Client: The target is a HigA family addiction module antidote protein from an unclassified Acidobacteriota bacterium, possibly just one domain of it.

Target sequence: MAKAVTDPIHPGEILLEEFLKTYTPPVSQTDAADRLGWTFVRLNQFVNGKRAVTAANAIALGELTGTSPEFWMNLQVRHDLRMAQRNRERRGVPKVRSLVKKRPAPAQVVR

Starting nanobody: QVQLQESGGGLVQAGGSLRLSCAASGNISGIKSMGWYRQAPGKEREFVASISSRGIENYADSVKGRFTISRDNAKNTVYLQMNSLKPEDTAVYYCAVSKRPLTFLPVTDVYWGQGTQVTVSS

The two are predicted to dock like this:
Amino acid sequence: MAKAVTDPIHPGEILLEEFLKTYTPPVSQTDAADRLGWTFVRLNQFVNGKRAVTAANAIALGELTGTSPEFWMNLQVRHDLRMAQRNRERRGVPKVRSLVKKRPAPAQVVR
Amino acid sequence: QVQLQESGGGLVQAGGSLRLSCAASGNISGIKSMGWYRQAPGKEREFVASISSRGIENYADSVKGRFTISRDNAKNTVYLQMNSLKPEDTAVYYCAVSKRPLTFLPVTDVYWGQGTQVTVSS
Repeated sequence: MAKAVTDPIHPGEILLEEFLKTYTPPVSQTDAADRLGWTFVRLNQFVNGKRAVTAANAIALGELTGTSPEFWMNLQVRHDLRMAQRNRERRGVPKVRSLVKKRPAPAQVVR
Repeated sequence: QVQLQESGGGLVQAGGSLRLSCAASGNISGIKSMGWYRQAPGKEREFVASISSRGIENYADSVKGRFTISRDNAKNTVYLQMNSLKPEDTAVYYCAVSKRPLTFLPVTDVYWGQGTQVTVSS
């Protein structure tokens, strides 16, 4: 098992599992796509994590679900950062040296 | 049964700040979303902000950039930091928790706090 930073939650999973499936009856992907003005394939790719939130579709997703566009953009940011963190761990990417106040830290500076 | 204990309301001058807290206890397994709604006299209760168990925040347009929601999962407590308060922010603020996302749209399975008064003087 890959040791996870954690497997990130794609925004499409949130749409499917927390919004569409929670109605009685559940909202179909066909109905959601029709409401968004998207093809079924485009929506299906999104809920399966194959497409990202963009600013334009974040507005549409917010209108669909009663959430702000920032709700969807933040989901995407968190997903992308988690993916990048996981990739850095797997590749062993060295930590970047910070710009810190203790620089310069010449131990020999006389005051 | 879910119990909600709100605190932090009060009177503040326009431009000022307040921080609301709401601690949840009882049968809180499965609570996914915590948030705040408000109701001014003579108006309908309206959504203010929510935060999911994963830390995803949602805000009403009227409070974006001024209010910040956060949660402490260890304490099962949600906070609302309210900055740059305006007289139109005057309302009773209700803590809300739910197994479903709290949004601008009607939701089910919402547990409500008793409310805390926030009054913003001009």

Where is the site?

Consultant: It spans target helix residues such as E18, F19, T22, F71, L75 and R78, along with loop residues including I9 and G66 to S68. The nanobody approaches mainly through CDR2 and CDR3, and its numbering is sequential rather than by an antibody scheme. All structures and outcomes here are computed, so real binding may differ.

Client: With the starting design as the baseline, what does N58G/F104I do?

Consultant: It is predicted to weaken binding greatly. In the baseline, N58 in CDR2 rests against target T67 and F71 and hydrogen bonds to the S68 backbone. F104 in CDR3 lies over target G66 and T67, making a backbone hydrogen bond with G66. Glycine removes one side chain and isoleucine replaces a flat ring with a branched shape. The mutant has no reliable placement, and either swap could be responsible.

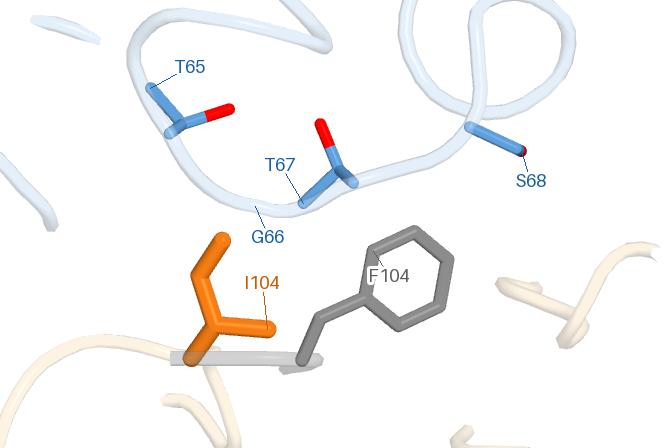
F104I laid onto the baseline's pose near target T65 to S68, with the old side chain gray, the new one orange and target residues blue. Throughout, dashed lines are the polar contacts of just the one model drawn; the text counts only contacts that most of the models share.

Client: What about N58S/F104P?

Consultant: Computed binding drops sharply, and the complex is too uncertain to read contacts from. Serine may be too short to reach the target's S68 backbone, while proline has no backbone NH and could distort CDR3 beside target G66.

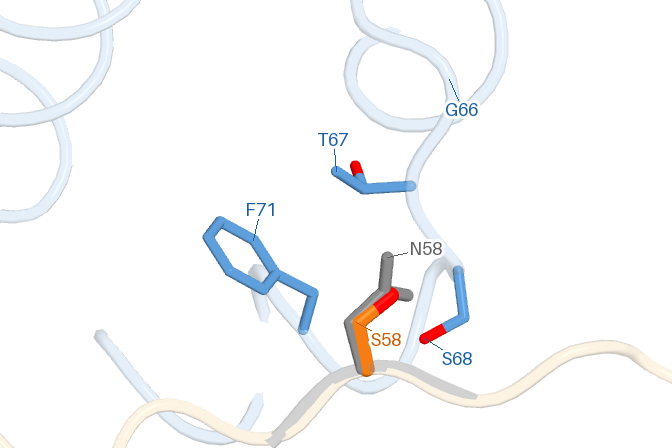
N58S laid onto the baseline's pose, beside target G66, T67, S68 and F71.

Client: And N58D/F104H?

Consultant: Predicted binding is stronger, and this mutant becomes the baseline. D58 keeps the hydrogen bond to the target's S68 backbone and adds one to its side chain, touching S68 and F71 but no longer T67. H104 preserves the contacts with target G66 and T67 and also reaches S68, while binder L105 loses target T65. Both swaps roughly preserve shape and plausibly suit this polar loop, though their contributions cannot be separated.

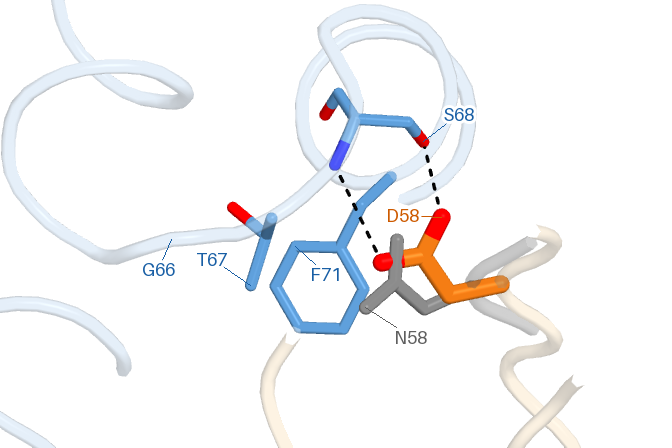
N58D with target G66, T67, S68 and F71.

Client: How does I56M/L105H fare?

Consultant: Computed binding goes up, so both swaps carry forward. I56 in CDR2 touches target F71, L75 and R78, whereas M56 touches I14, F71 and L75. Flexible methionine may fit this hydrophobic patch better. In CDR3, L105 leans on target G66, but H105 has no lasting contact. Elsewhere, R54 loses its backbone hydrogen bond to target R78, and D58 its packing against S68. Framework K64 settles against target E70, although D61 also brings a like charge near it.

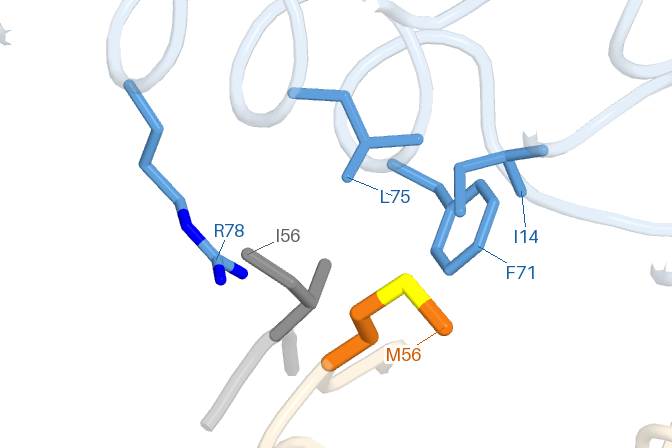
I56M among target I14, F71, L75 and R78.

Client: What happens with R54L/R100V?

Consultant: Predicted binding is weaker. R54 in CDR2 touches target I9 and forms a salt bridge with E18, while leucine only grazes I9, I14 and R78. R100 in CDR3 hydrogen bonds to the backbone and side chain of target T22 and lies against T22 and Y23. Valine retains just the packing against T22. Binder M56 also trades target I14 for R78. Two long, positive side chains disappear together, so the cost cannot be assigned to either.

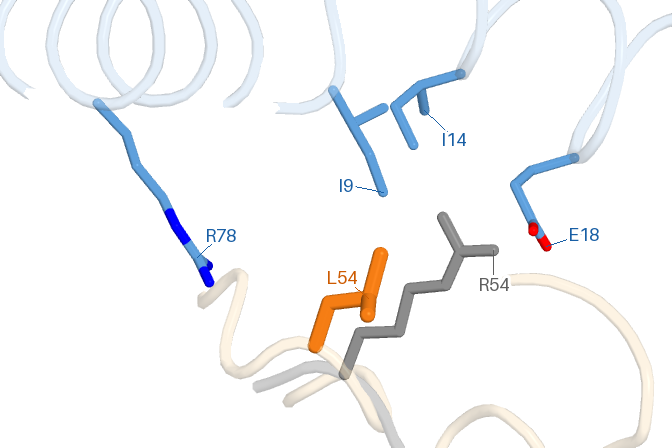
R54L near target I9, I14, E18 and R78.

Client: What does D58V/Y59F give?

Consultant: A large fall in computed binding, with no dependable pose. Valine cannot make D58's hydrogen bonds to target S68. Its CDR2 neighbor Y59 only brushes S68 and loses just a hydroxyl, so I suspect the swap at 58.

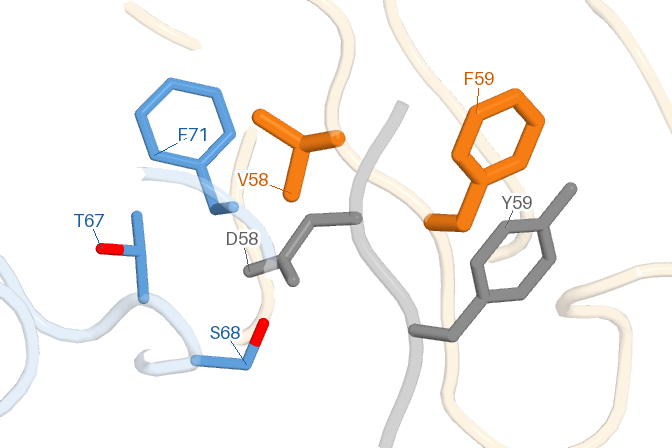
D58V/Y59F beside target T67, S68 and F71.

Client: And D58A/Y59L?

Consultant: This is predicted to weaken binding severely, and the nanobody's position becomes uncertain. Alanine is small but offers target S68 no side-chain hydrogen bond, so avoiding bulk seems insufficient. Losing the ring at 59 may also contribute.

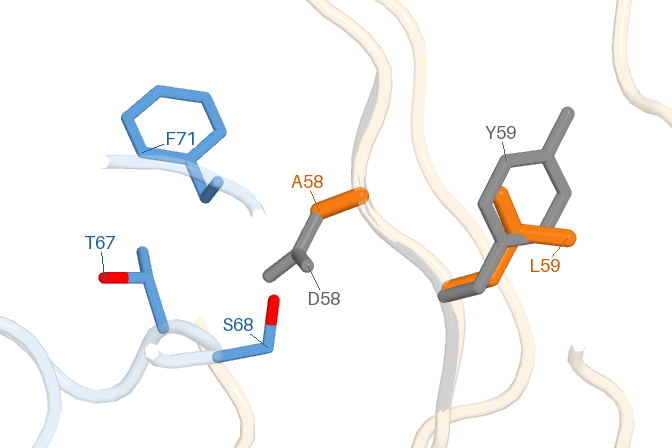
D58A/Y59L laid onto the baseline's pose, with target T67, S68 and F71.

Client: How about R100N/T103S?

Consultant: Computed binding goes down. N100 hardly reaches target T22, giving up arginine's hydrogen bonds and its contact with Y23. Also in CDR3, S103 hydrogen bonds to the target's G66 backbone where T103 rests against that residue. Binder H105 gains contact with G66, and K64 stops packing against target E70. The new contacts apparently do not compensate, perhaps because position 100 needs length or positive charge.

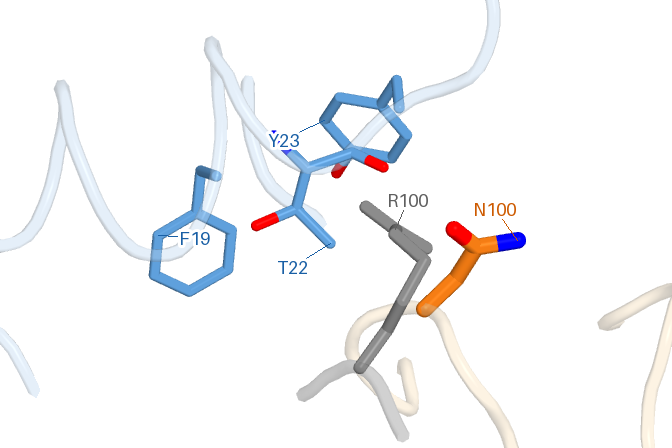
R100N near target F19, T22 and Y23.

Client: What is the effect of R100K/P101I?

Consultant: The pair is predicted to strengthen binding and joins the baseline. K100 lies against target T22 without arginine's hydrogen bonds or Y23 contact, so those appear dispensable. Next along CDR3, P101 touches target E18 and F19, while I101 touches only F19, a natural partner for a hydrophobic side chain. In CDR2, the backbones of R54 and G55 both gain hydrogen bonds to target R78. Replacing proline may let the nanobody settle differently, but neither swap is isolated.

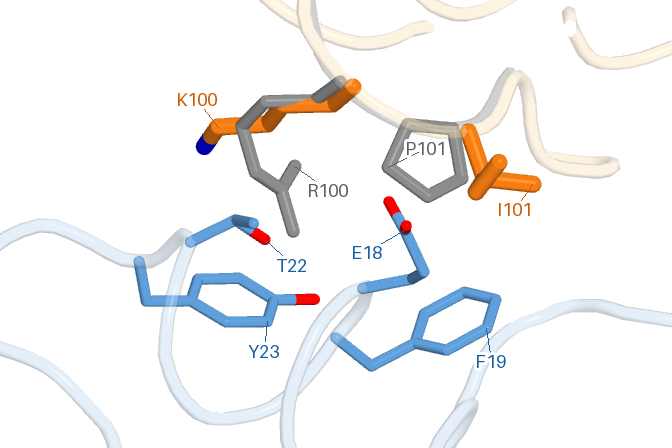
R100K/P101I with target E18, F19, T22 and Y23.

Client: What about R54V/Y59F?

Consultant: Predicted binding is about the same, and the baseline stays. V54 keeps the backbone hydrogen bond to target R78 but loses the I9 contact and the E18 salt bridge. Binder G55 loses its bond to R78, and F59 grazes target S68 as tyrosine does. Neither arginine at 54 nor the hydroxyl at 59 looks essential. That points toward R100V and D58V as the costly swaps in the earlier pairs, although the baseline differs.

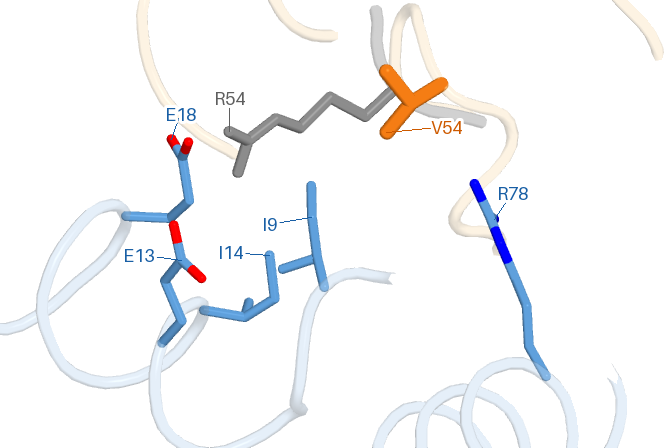
R54V near target I9, E13, I14, E18 and R78.

Client: And D58H/I101F?

Consultant: Predicted binding is far weaker, with no trustworthy arrangement of the two proteins. Histidine is polar but bulkier than aspartate and usually neutral, so it may not reproduce the bonds to target S68. Phenylalanine could also crowd target F19, where I101 sits.

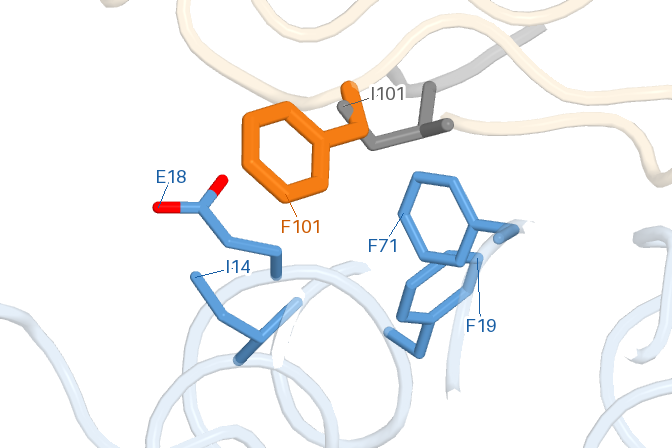
I101F beside target I14, E18, F19 and F71.

Client: What does G55V/D58W do?

Consultant: Computed binding falls steeply, leaving the pose unresolved. G55 bonds to target R78 through its backbone, and valine may restrict the shape of CDR2 there. Tryptophan puts a large ring where a small carboxylate meets target S68 and F71. Either could be disruptive.

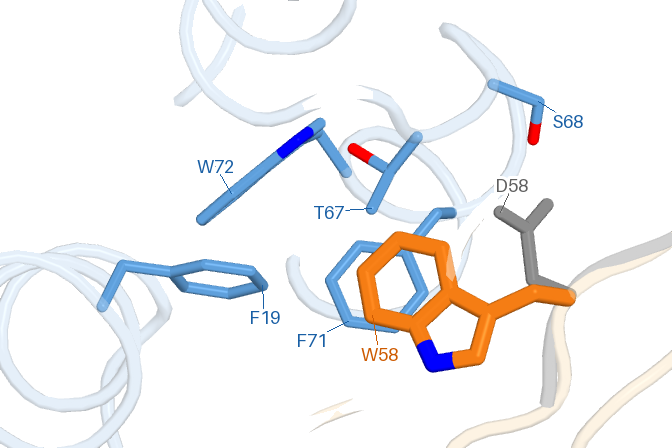
D58W laid onto the baseline's pose, near target F19, T67, S68, F71 and W72.

Client: How does P106E/V107P compare?

Consultant: Computed binding is essentially unchanged, so the baseline stands. Neither CDR3 position has a persistent target contact before or after, which probably explains why an added charge and a shifted proline matter so little.

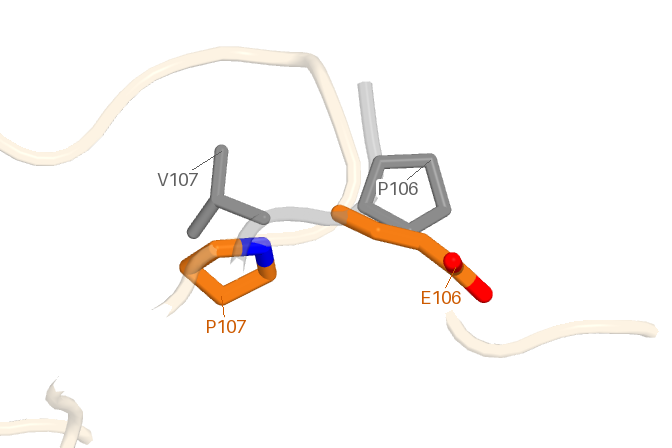
P106E/V107P, with no target residue close enough to be drawn.

Client: What about D58T/I101L?

Consultant: It is predicted to weaken binding substantially, and no convincing complex emerges. Leucine keeps a hydrophobic side chain available for target F19, though with different branching. Threonine lacks aspartate's charge and reach toward target S68, making it the likelier cause.

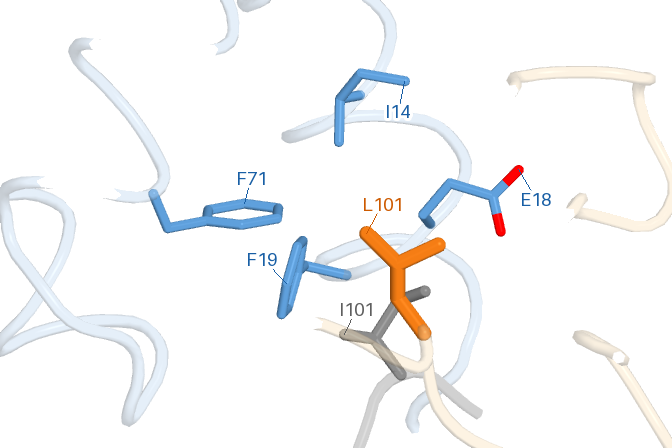
I101L with target I14, E18, F19 and F71.

Client: And D58Y/H104Y?

Consultant: Predicted binding is much weaker, and the placement is unreliable. In the baseline, D58 and H104 both hydrogen bond to target S68, with H104 also bonding to G66 and covering G66 to S68. Two tyrosines may overcrowd that short loop. Since the starting design accommodates phenylalanine at 104, the ring at 58 is more suspect.

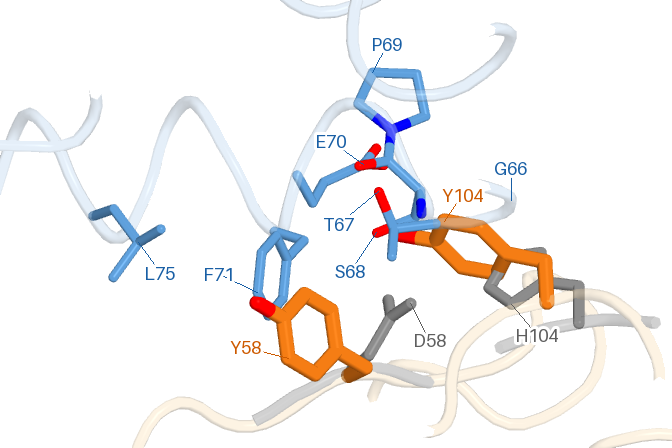
D58Y/H104Y laid onto the baseline's pose, beside target G66 to F71 and L75.

Client: What happens with M56L/D58F?

Consultant: Computed binding goes down heavily, again without a credible pose. Leucine remains chemically suited to M56's partners, target I14, F71 and L75. Phenylalanine might seem a match for F71, but it cannot make D58's hydrogen bonds to S68, which probably matters more.

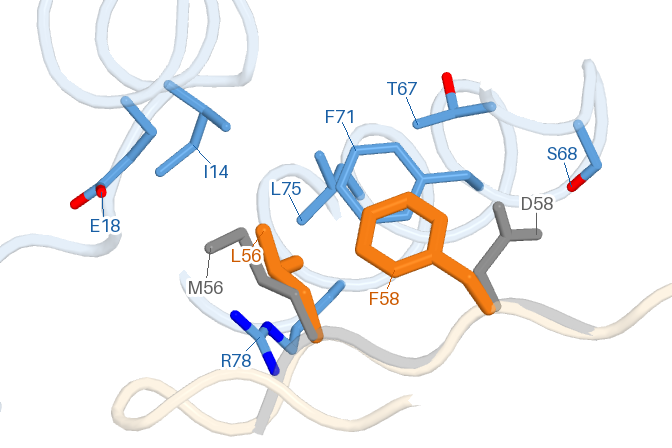
M56L/D58F laid onto the baseline's pose, near target I14, T67, S68, F71, L75 and R78.

Client: Which design comes out best overall?

Consultant: The one carrying I56M/N58D/R100K/P101I/F104H/L105H. Its predicted binding is far stronger than the starting design's, with moderate confidence in the modelled interface.

Final sequence: QVQLQESGGGLVQAGGSLRLSCAASGNISGIKSMGWYRQAPGKEREFVASISSRGMEDYADSVKGRFTISRDNAKNTVYLQMNSLKPEDTAVYYCAVSKKILTHHPVTDVYWGQGTQVTVSS

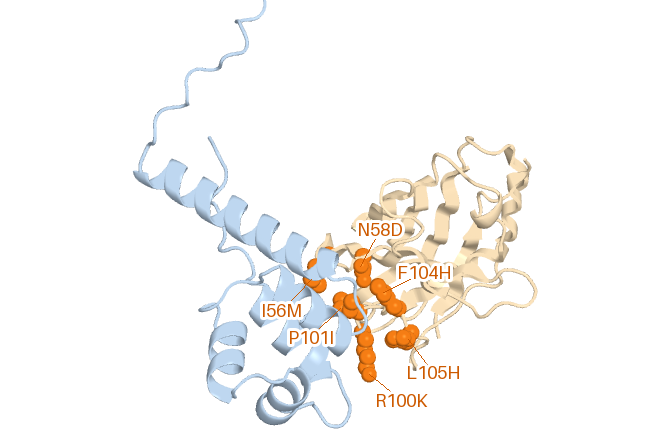
The whole final complex, with the target pale blue, the binder pale orange and side chains that differ from the start as orange spheres.

Client: So what does this target want from a binder?

Consultant: The predictions favor a close polar fit to the target's G66 to S68 loop. That means aspartate at binder position 58, with asparagine also workable, and a flat ring such as histidine at 104, whose backbone bonds to G66. They also favor hydrophobic side chains such as methionine at 56 against target I14, F71 and L75, and isoleucine at 101 against F19. A long, positive residue at 100 suits target T22.

Around this core, the backbones of binder 54 and 55 meet target R78, and binder K32 and K64 form salt bridges with target E18 and E70, though neither lysine is varied. Positions 54, 106 and 107 appear tolerant, as does phenylalanine at 59.

The predictions argue against short, neutral side chains at 100 and, above all, anything at 58 besides aspartate or asparagine. Every other residue tried there comes with a large predicted loss of binding, though always alongside a second swap.